# What a Bradymonadaceae Histidine Kinase Asks of a Nanobody

The target is a histidine kinase from Bradymonadaceae; the chain used here may be a single domain of it.

Target sequence: MNSMVGDLLNRKGRFVHSIDPGATVFDAISKMVDLSIGSLLVVDNTQALAGIITSTDYLKKVALQGRSSRTSFVIEIMNPDLVFINERFSIPRCLYLMTEHRVHYLPVLEDGELSGIISIGDCAREIAYDHDVTVQYFTDLIERRYPV

Starting nanobody, numbered sequentially along the chain: QVQLQESGGGLVQAGGSLRLSCAASGRTKEIIAMGWFRQAPGKEREFVAAISRITGSTKYVDSVKGRFTISRDNSKNTVYLEMNSLKPEDTAVYYCGANDGGSSTPERPSDVDYWGQGTQVTVSS

This is the structural model for those sequences.
């Protein structure tokens, strides 16, 4: 049986952690650390989806540039060029898109509405779940390298 | 399925303006982004502008920045290209394109899942 994004979301859950574009980068990284996740969707107060911010964005665009996370804002460093999928996408197609666009997270839309987000680690766990491999080993490796 | 219908092309003098429209029909809720490409005789189809249906993010090829403006009306499933200060080198068939997954600003023809039939824009000197 070939899993689709919808099946993965049913197992993982559909809640998506977000942050306002006007928040500080410090608030964004604090939230990522507190939740043990590597990204936040950027959503304004009208629920409009504006982009994604990752811990890598902080490292490359703030920390390594000698800037302060307390005076830098999410909108300044977020990636507004999102790559979207829907619930009928296959897991291999998602991995192809992540590789092609060099992204580790894909927001999921259903009928134009946000229905979840998946990571490269989520894809790896779904593959391991389907093929009865050593799930604990792959899960531990992936979570250390690609935190949700 | 998504169908795209362009309109608004025509003949205009250099320095003039045109407004292109592209209306989408069918499964329009699945559309991520729409945009414009153009193809002059003997040349490959090239990116002009795109706008995300979801985020409103826009992208333009450098040669049209400041002269062209892409906009959208999601309630009508329509995108517009306002073309000002037109030059003879803007002469081409303009194609509307859309994708139902992937980039929110599809810049390559291979990123496009659905194409319109094209509308001719001719800019006379």
């Amino acid at each position: 049986m070939n899993s689709m994004v919808g099946d993965l979301l049913n197992r993982k859950g559909r809640f998506v952690h977000s942050i306002d574009p006007g928040a500080t980068v410090f608030d964004a990284i604090s939230k990522m650390v507190d939740l043990s996740i590597g990204s936040l969707l950027v959503v304004d107060n009208t629920q409009a989806l504006a982009g994604i911010i990752t811990s890598t964005d902080y490292l490359k665009k703030v920390a390594l540039q000698g800037r302060s996370s307390r005076t830098s804002f999410v909108i300044e460093i977020m990636n507004p060029d999102l790559v979207f999928i829907n619930e009928r996408f296959s897991i291999p197609r998602c991995l192809y898109l992540m590789t092609e666009h060099r992204v580790h997270y894909l927001p999921v839309l259903e009928d134009g509405e946000l229905s979840g987000i998946i990571s490269i680690g989520d894809c790896a766990r779904e593959i391991a779940y389907d093929h009865d491999v050593t799930v604990q080993y792959f899960t531990d490796l992936i979570e250390r390298r690609y935190p949700v | 399925q998504v169908q795209l219908q362009e309109s608004g092309g025509g003949l205009v003098q250099a320095g003039g303006s045109l407004r292109l429209s592209c209306a989408a029909s069918g499964r329009t809720k699945e559309i991520i982004a729409m945009g414009w490409f153009r193809q002059a005789p003997g040349k490959e189809r090239e990116f002009v502008a795109a706008i995300s249906r979801i985020t409103g993010s826009t992208k333009y090829v450098d040669s049209v920045k400041g002269r062209f403006t892409i906009s959208r009306d999601n309630s009508k499933n329509t995108v517009y290209l306002e073309m000002n200060s037109l030059k003879p080198e803007d002469t081409a068939v303009y194609y509307c394109g859309a994708n139902d997954g992937g980039s929110s600003t599809p810049e390559r023809p291979s990123d496009v899942d659905y194409w319109g039939q094209g509308t001719q824009v001719t800019v006379s000197s």

The structures and binding effects described here all come from computed predictions; none has been measured.

## The CDR2 edge and the CDR3 tip

Given Ser57→Phe/Asp100→Val, the design is expected to surpass the starting nanobody in binding the target, and it becomes the running best. Ser57, in the second binding loop (CDR2), only grazes the target's Pro80 and Asp81, while Phe57 packs against both. In CDR3, Asp100 lightly touches Asn86 and Phe89; Val100 keeps only the Asn86 touch. Nearby, the binder's Thr55 shifts its packing from Leu49 to Ala50 and gains a side-chain hydrogen bond to the backbone of Pro80. The larger nonpolar surface of Phe57 probably helps, though the two swaps are not separated.

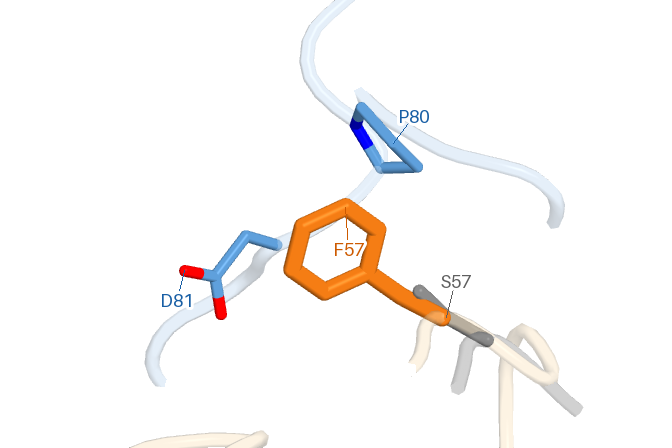
Ser57→Phe, with the old side chain in gray, the new one in orange and the target's Pro80 and Asp81 in blue. Each close-up shows one of several predicted models, with close polar atoms joined by dashes; only those that persist from model to model count as bonds in the text.

The thing to know about Ser104→Arg/Thr105→Tyr is that it is predicted to weaken the interaction with the target, so the running best stays. Ser104, in CDR3, bonds to Leu82 twice, once through its backbone and once from its side chain to Leu82's backbone. Arg104 gives up both. It gains a salt bridge with Asp81, hydrogen bonds to the backbones of Asp81 and His101, and packing on Asp81, Val83 and His101. Thr105 loses its hydrogen bond to Asp81, and Tyr105 merely brushes that residue. Arginine's charge suits Asp81, but apparently not enough to repay the lost hydrogen bonds.

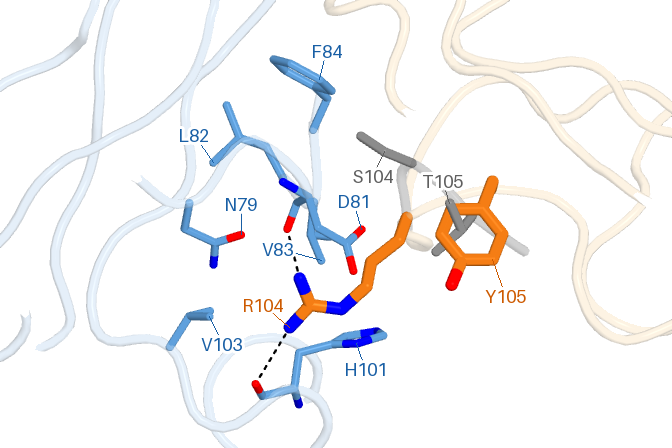
Ser104→Arg and Thr105→Tyr, with the target's Asn79, Asp81, Leu82, Val83, Phe84, His101 and Val103.

## CDR1, and where CDR2 meets CDR3

Next comes a CDR1 mutant, Glu30→Ser/Ile32→Val; its predicted classification is affinity-neutral, and it is not carried forward. Glu30 has only a light touch on the target's Arg88, and Ser30 has no steady contact at all. Ile32 packs on Phe84, and so does Val32. Valine is a little smaller but still nonpolar, which probably explains why that contact survives.

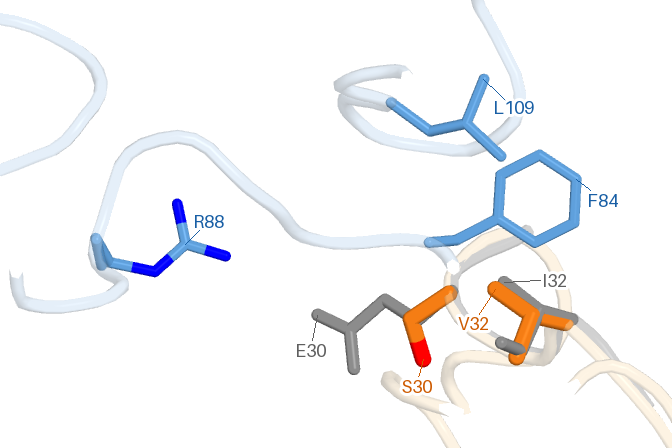
Ile32→Val and Glu30→Ser, with the target's Phe84, Arg88 and Leu109.

It is the Ile54→Met/Thr55→Met/Ser103→Tyr design whose binding is assessed now, and that binding is predicted to be far weaker than that of the running best, which stands. In the running best, Ile54 packs on Leu49, Phe84 and Leu109. Thr55 packs on Ala50 and hydrogen-bonds through its side chain to Pro80's backbone. Ser103, in CDR3, lightly touches Asp81, Leu82, Val83 and His101. With the swaps, the model no longer settles on a reliable placement, so no new contacts can be read. Methionine has no hydroxyl to replace threonine's, which may be part of the problem.

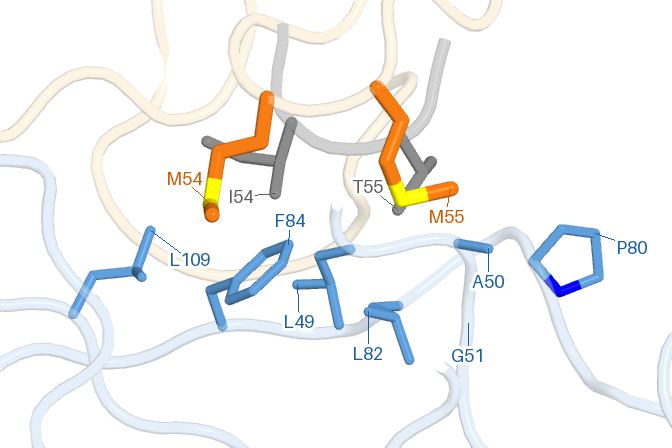
Thr55→Met and Ile54→Met, with the target's Leu49, Ala50, Gly51, Pro80, Leu82, Phe84 and Leu109.

Taken alone, the Thr55→Ser/Gly101→Ser/Gly102→Lys design may well bind the target far less tightly than the running best, by prediction, and it is set aside. Gly101 lightly touches Phe84 and Phe89, while Gly102 forms a backbone-to-backbone hydrogen bond with Phe84. Again the binding pose is too uncertain to show what replaces these contacts. Serine keeps threonine's hydroxyl, so a lost hydrogen-bonding group at position 55 is not an obvious cause. A long, charged lysine beside Phe84 is a plausible one, but the swaps came together.

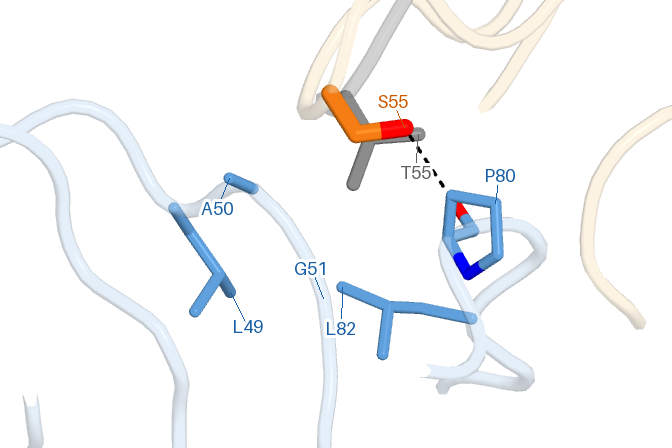
Thr55→Ser, with the target's Leu49, Ala50, Gly51, Pro80 and Leu82.

## Along CDR3

Scoring of Val100→Asp/Glu107→Gln/Asp111→Glu against the target places it above the running best, a predicted gain that makes it the new one. The first swap restores the starting residue, and Asp100 touches Asn86 as lightly as Val100 did. Position 107 has no steady target contact before or after. Asp111 sits near the target's Glu100, a like charge; Glu111 instead lightly touches His101. Less repulsion could contribute, but contacts this slight do not firmly explain the gain.

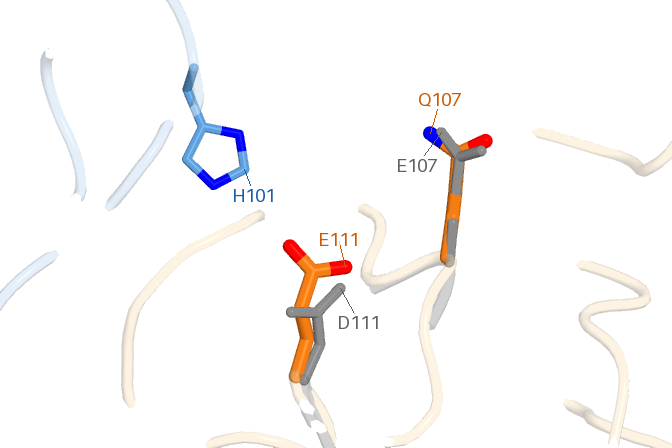
Asp111→Glu and Glu107→Gln, with the target's His101.

Given Gly102→Thr/Thr105→Arg, the design is expected to fall far short of the running best in binding the target, so nothing changes hands. The running best has Gly102's backbone hydrogen bond with Phe84 and Thr105's hydrogen bond to Asp81. Here the model finds no dependable arrangement in which to look for either. Arginine's positive charge should suit Asp81, so charge does not explain the drop, and the pair leaves open which swap is responsible.

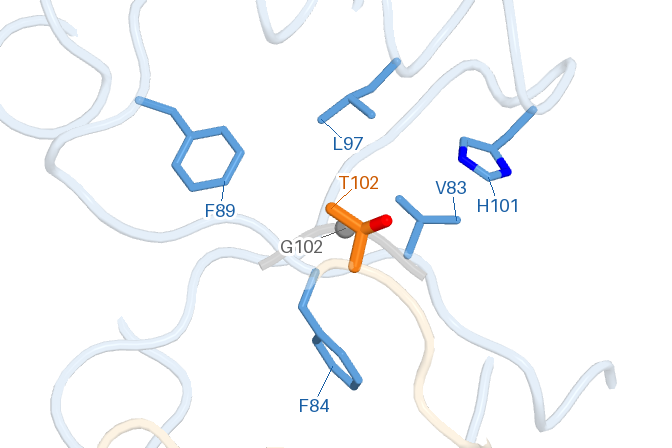
Gly102→Thr, with the target's Val83, Phe84, Phe89, Leu97 and His101.

The thing to know about Asp100→Glu/Gly102→Thr/Ser104→Ala is that it is predicted to weaken the interaction with the target severely; the running best remains. The binder's Glu100 loses the light touch on Asn86. Thr102 packs on Phe89 and Leu97 but gives up the backbone bond with Phe84. Ala104 packs on Asp81 and loses both hydrogen bonds with Leu82. Elsewhere, the binder's Lys29 loses its contacts with Asp111 and Gly112, and its Arg108 loses a salt bridge with the target's Glu100. Alanine has no hydroxyl, which likely accounts for the missing side-chain bond at 104.

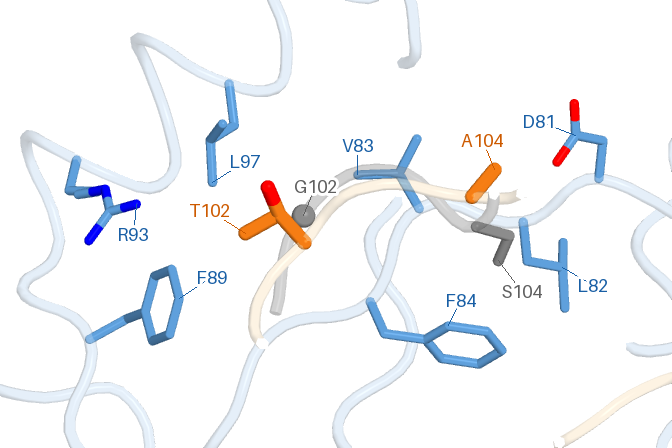
Gly102→Thr and Ser104→Ala, with the target's Asp81, Leu82, Val83, Phe84, Phe89, Arg93 and Leu97.

## CDR2 again, and the loops around it

For the mutant Ile54→Tyr/Phe57→Ile, the predicted classification is affinity-reducing, and the running best is kept. Tyr54 still packs on Phe84 and Leu109 but loses Ile54's contact with Leu49. Ile57 packs on Pro80 and Asp81, just as Phe57 does. Tyrosine's polar hydroxyl may be less at home among these nonpolar target residues, though the isoleucine at 57 could equally share the blame.

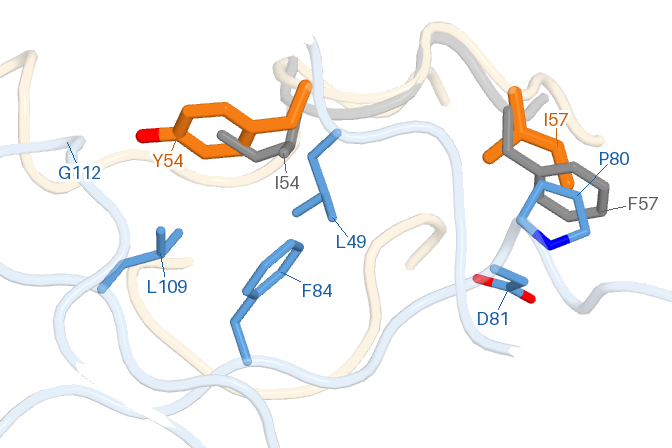
Ile54→Tyr and Phe57→Ile, with the target's Leu49, Pro80, Asp81, Phe84, Leu109 and Gly112.

It is the Arg27→Lys/Asp100→Gly design whose binding is assessed here, and that binding is predicted to be on par with that of the running best, which is retained. Position 27, in CDR1, has no steady target contact with either residue. Gly100 touches Asn86 as lightly as Asp100 does. The salt bridge between the binder's Glu30 and the target's Arg88 disappears, yet the prediction hardly moves, so that bridge may contribute little.

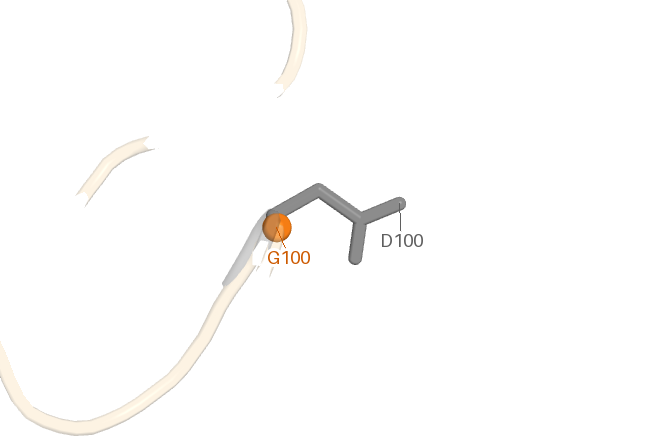
Asp100→Gly, with no target residue close enough to be drawn.

Taken alone, the Arg27→Ala/Ile32→Phe design may well bind the target less tightly than the running best, according to the prediction, and it goes no further. Ala27, like Arg27, makes no steady contact. Phe32 keeps the packing on Phe84 and adds Ile85 and Leu109. On contacts alone this looks like an improvement, so they do not explain the result.

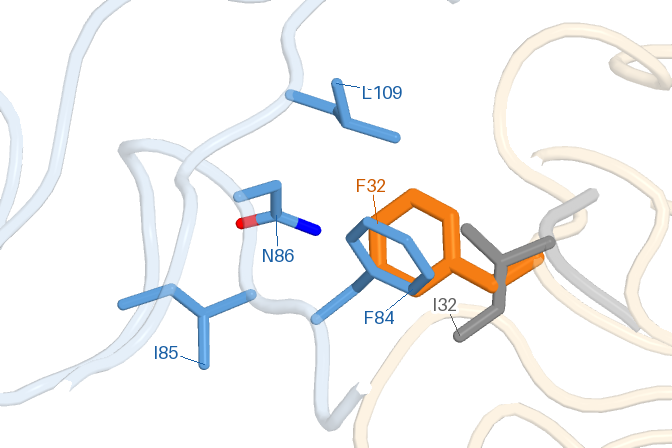
Ile32→Phe, with the target's Phe84, Ile85, Asn86 and Leu109.

Scoring of Asp100→Thr/Gly102→Asn against the target places it far below the running best, which is unchanged by this prediction. Thr100 loses the light touch on Asn86. Asn102 only skims Phe84 and Phe89, without Gly102's backbone bond to Phe84. Further losses are Lys29's packing on Asp111, Glu30's salt bridge with Arg88 and Ser104's backbone bond with Leu82. Losing polar pairing at both 102 and 104 probably matters.

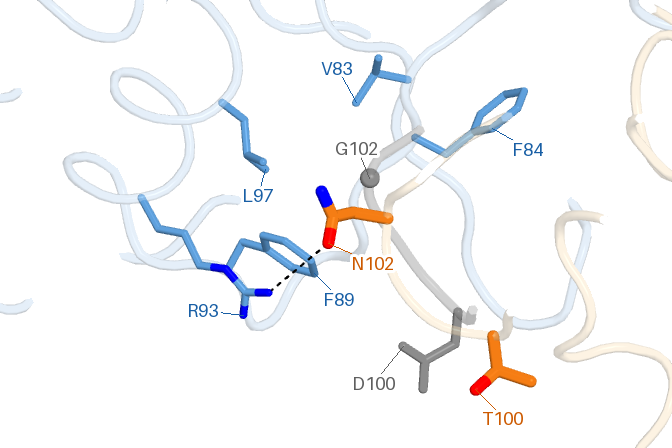
Gly102→Asn and Asp100→Thr, with the target's Val83, Phe84, Phe89, Arg93 and Leu97.

## CDR1 and its partners

Given Ile32→Val/Ala33→Gly, the design is expected to surpass the running best in binding the target, and it takes over that role. Val32 packs on Phe84, as Ile32 did. Position 33 has no steady target contact either way. The binder's Ser104 gains packing on Phe84, a modest change that leaves most of the predicted gain unexplained.

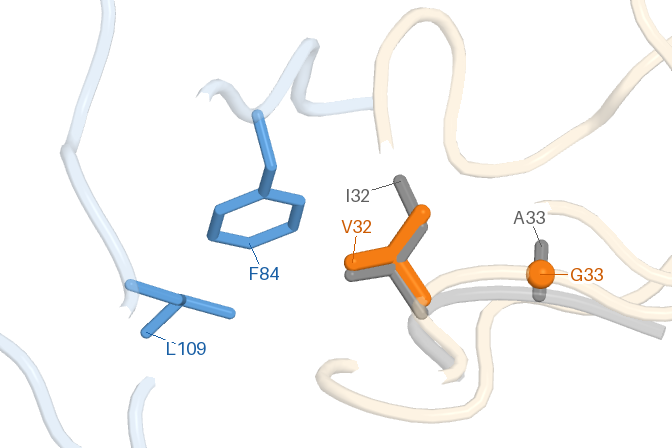
Ile32→Val and Ala33→Gly, with the target's Phe84 and Leu109.

The thing to know about Gly102→Asn/Arg108→Leu is that it is predicted to leave the interaction with the target about as strong as before, and it is not adopted. This time Asn102 keeps the backbone bond with Phe84, packs on Leu97 and hydrogen-bonds to His101. Leu108 has no steady contact, so Arg108's salt bridge with the target's Glu100 is lost. The new polar contact may offset the missing charge pair.

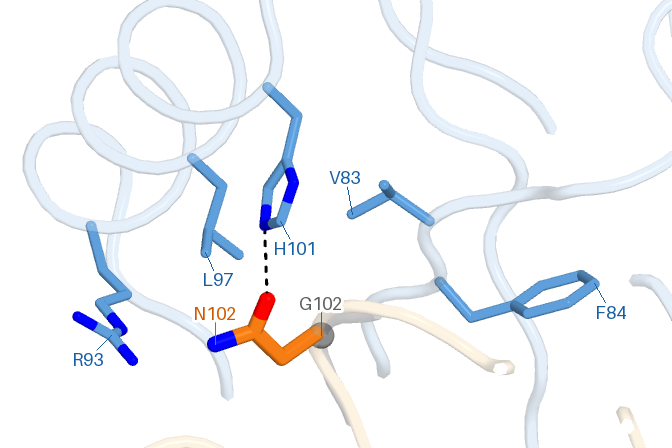
Gly102→Asn, with the target's Val83, Phe84, Arg93, Leu97 and His101.

For the mutant Lys29→Arg/Phe57→Tyr, the predicted classification is affinity-neutral, and the running best carries on. Arg29 keeps Lys29's backbone bond with Gly112 and adds packing on Asp111. Tyr57 packs on Pro80 and Asp81, as Phe57 does. One swap preserves positive charge and the other an aromatic ring, which fits the level result.

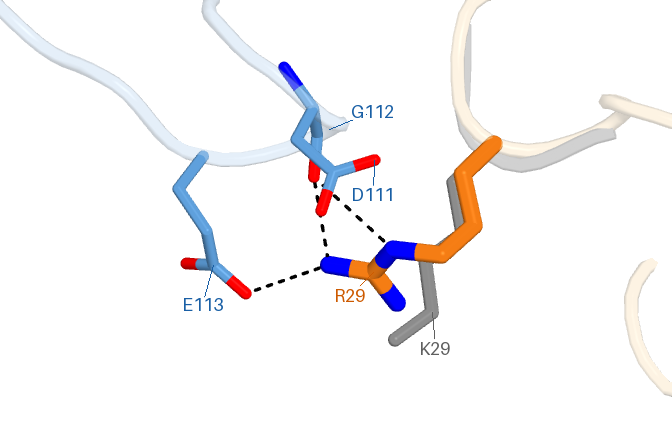
Lys29→Arg, with the target's Asp111, Gly112 and Glu113.

It is the Glu30→Asp/Thr55→Ala design whose binding is assessed next, and that binding is predicted to be weaker than that of the running best, which holds. Glu30 now lies near the target's Asp111, a like charge, and Asp30 does the same. Thr55 packs on Ala50 and Leu82 and hydrogen-bonds to Pro80's backbone; Ala55 keeps only the Ala50 packing. The missing hydroxyl is a likely reason.

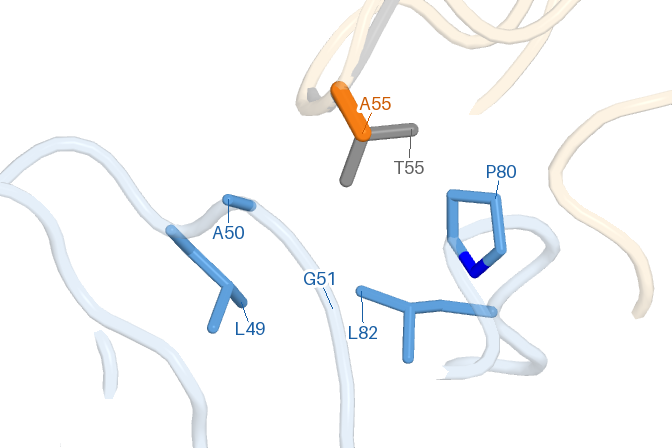
Thr55→Ala, with the target's Leu49, Ala50, Gly51, Pro80 and Leu82.

Taken alone, the Val32→Phe/Phe57→Ile design may well bind the target less tightly than the running best, the prediction suggests, and it is dropped. Phe32 packs on Phe84, Ile85 and Leu109, where Val32 has only Phe84. Ile57 keeps Pro80 and Asp81, and the binder's Lys59 gains packing on Asp81. Contacts grow while predicted binding falls, so they do not account for the outcome.

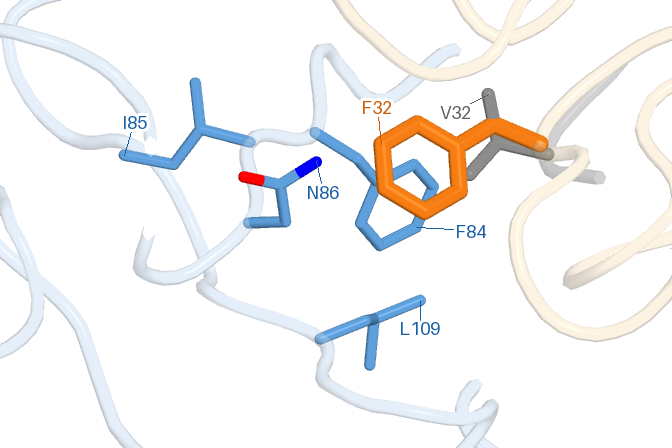
Val32→Phe, with the target's Phe84, Ile85, Asn86 and Leu109.

## The best design

The best design overall is the one carrying Ile32→Val, Ala33→Gly, Ser57→Phe, Glu107→Gln and Asp111→Glu. It is predicted to bind far better than the starting nanobody, with a confidently modelled interface.

Final sequence: QVQLQESGGGLVQAGGSLRLSCAASGRTKEIVGMGWFRQAPGKEREFVAAISRITGFTKYVDSVKGRFTISRDNSKNTVYLEMNSLKPEDTAVYYCGANDGGSSTPQRPSEVDYWGQGTQVTVSS

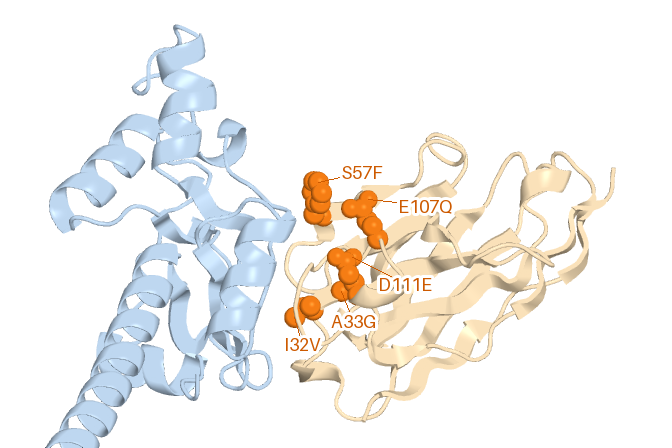
The whole final complex, with the target in pale blue, the binder in pale orange and the side chains that differ from the start as orange spheres.

## What this target wants from a binder

The predictions favor a nonpolar patch flanked by precise hydrogen bonds. At position 32, a small branched residue, valine or isoleucine, suits Phe84; phenylalanine appears only in weaker designs, despite touching more. Isoleucine at 54 covers Leu49, Phe84 and Leu109, and neither methionine nor tyrosine appears in a design that matches it. At 57, an aromatic residue suits Pro80 and Asp81, while isoleucine occurs only in weaker pairs.

Threonine at 55 is worth keeping for its bond to Pro80's backbone, and serine at 104 for its paired bonds with Leu82. Glycine at 102 is the safest choice for the backbone bond with Phe84: threonine and lysine appear only in much weaker designs, and asparagine is level in one and far worse in another.

Charge needs more caution. Lysine or arginine at 29 is tolerated near Asp111, but the salt bridges from Glu30 and Arg108 can vanish without a clear predicted cost. Glu111 belongs to the best design even though it again sits near the target's Glu100, so its benefit remains unexplained. What to avoid is trading established hydrogen bonds for bulk or charge, or assuming that more contacts mean stronger predicted binding. Most swaps were tested together, so these lessons are leanings, not isolated effects.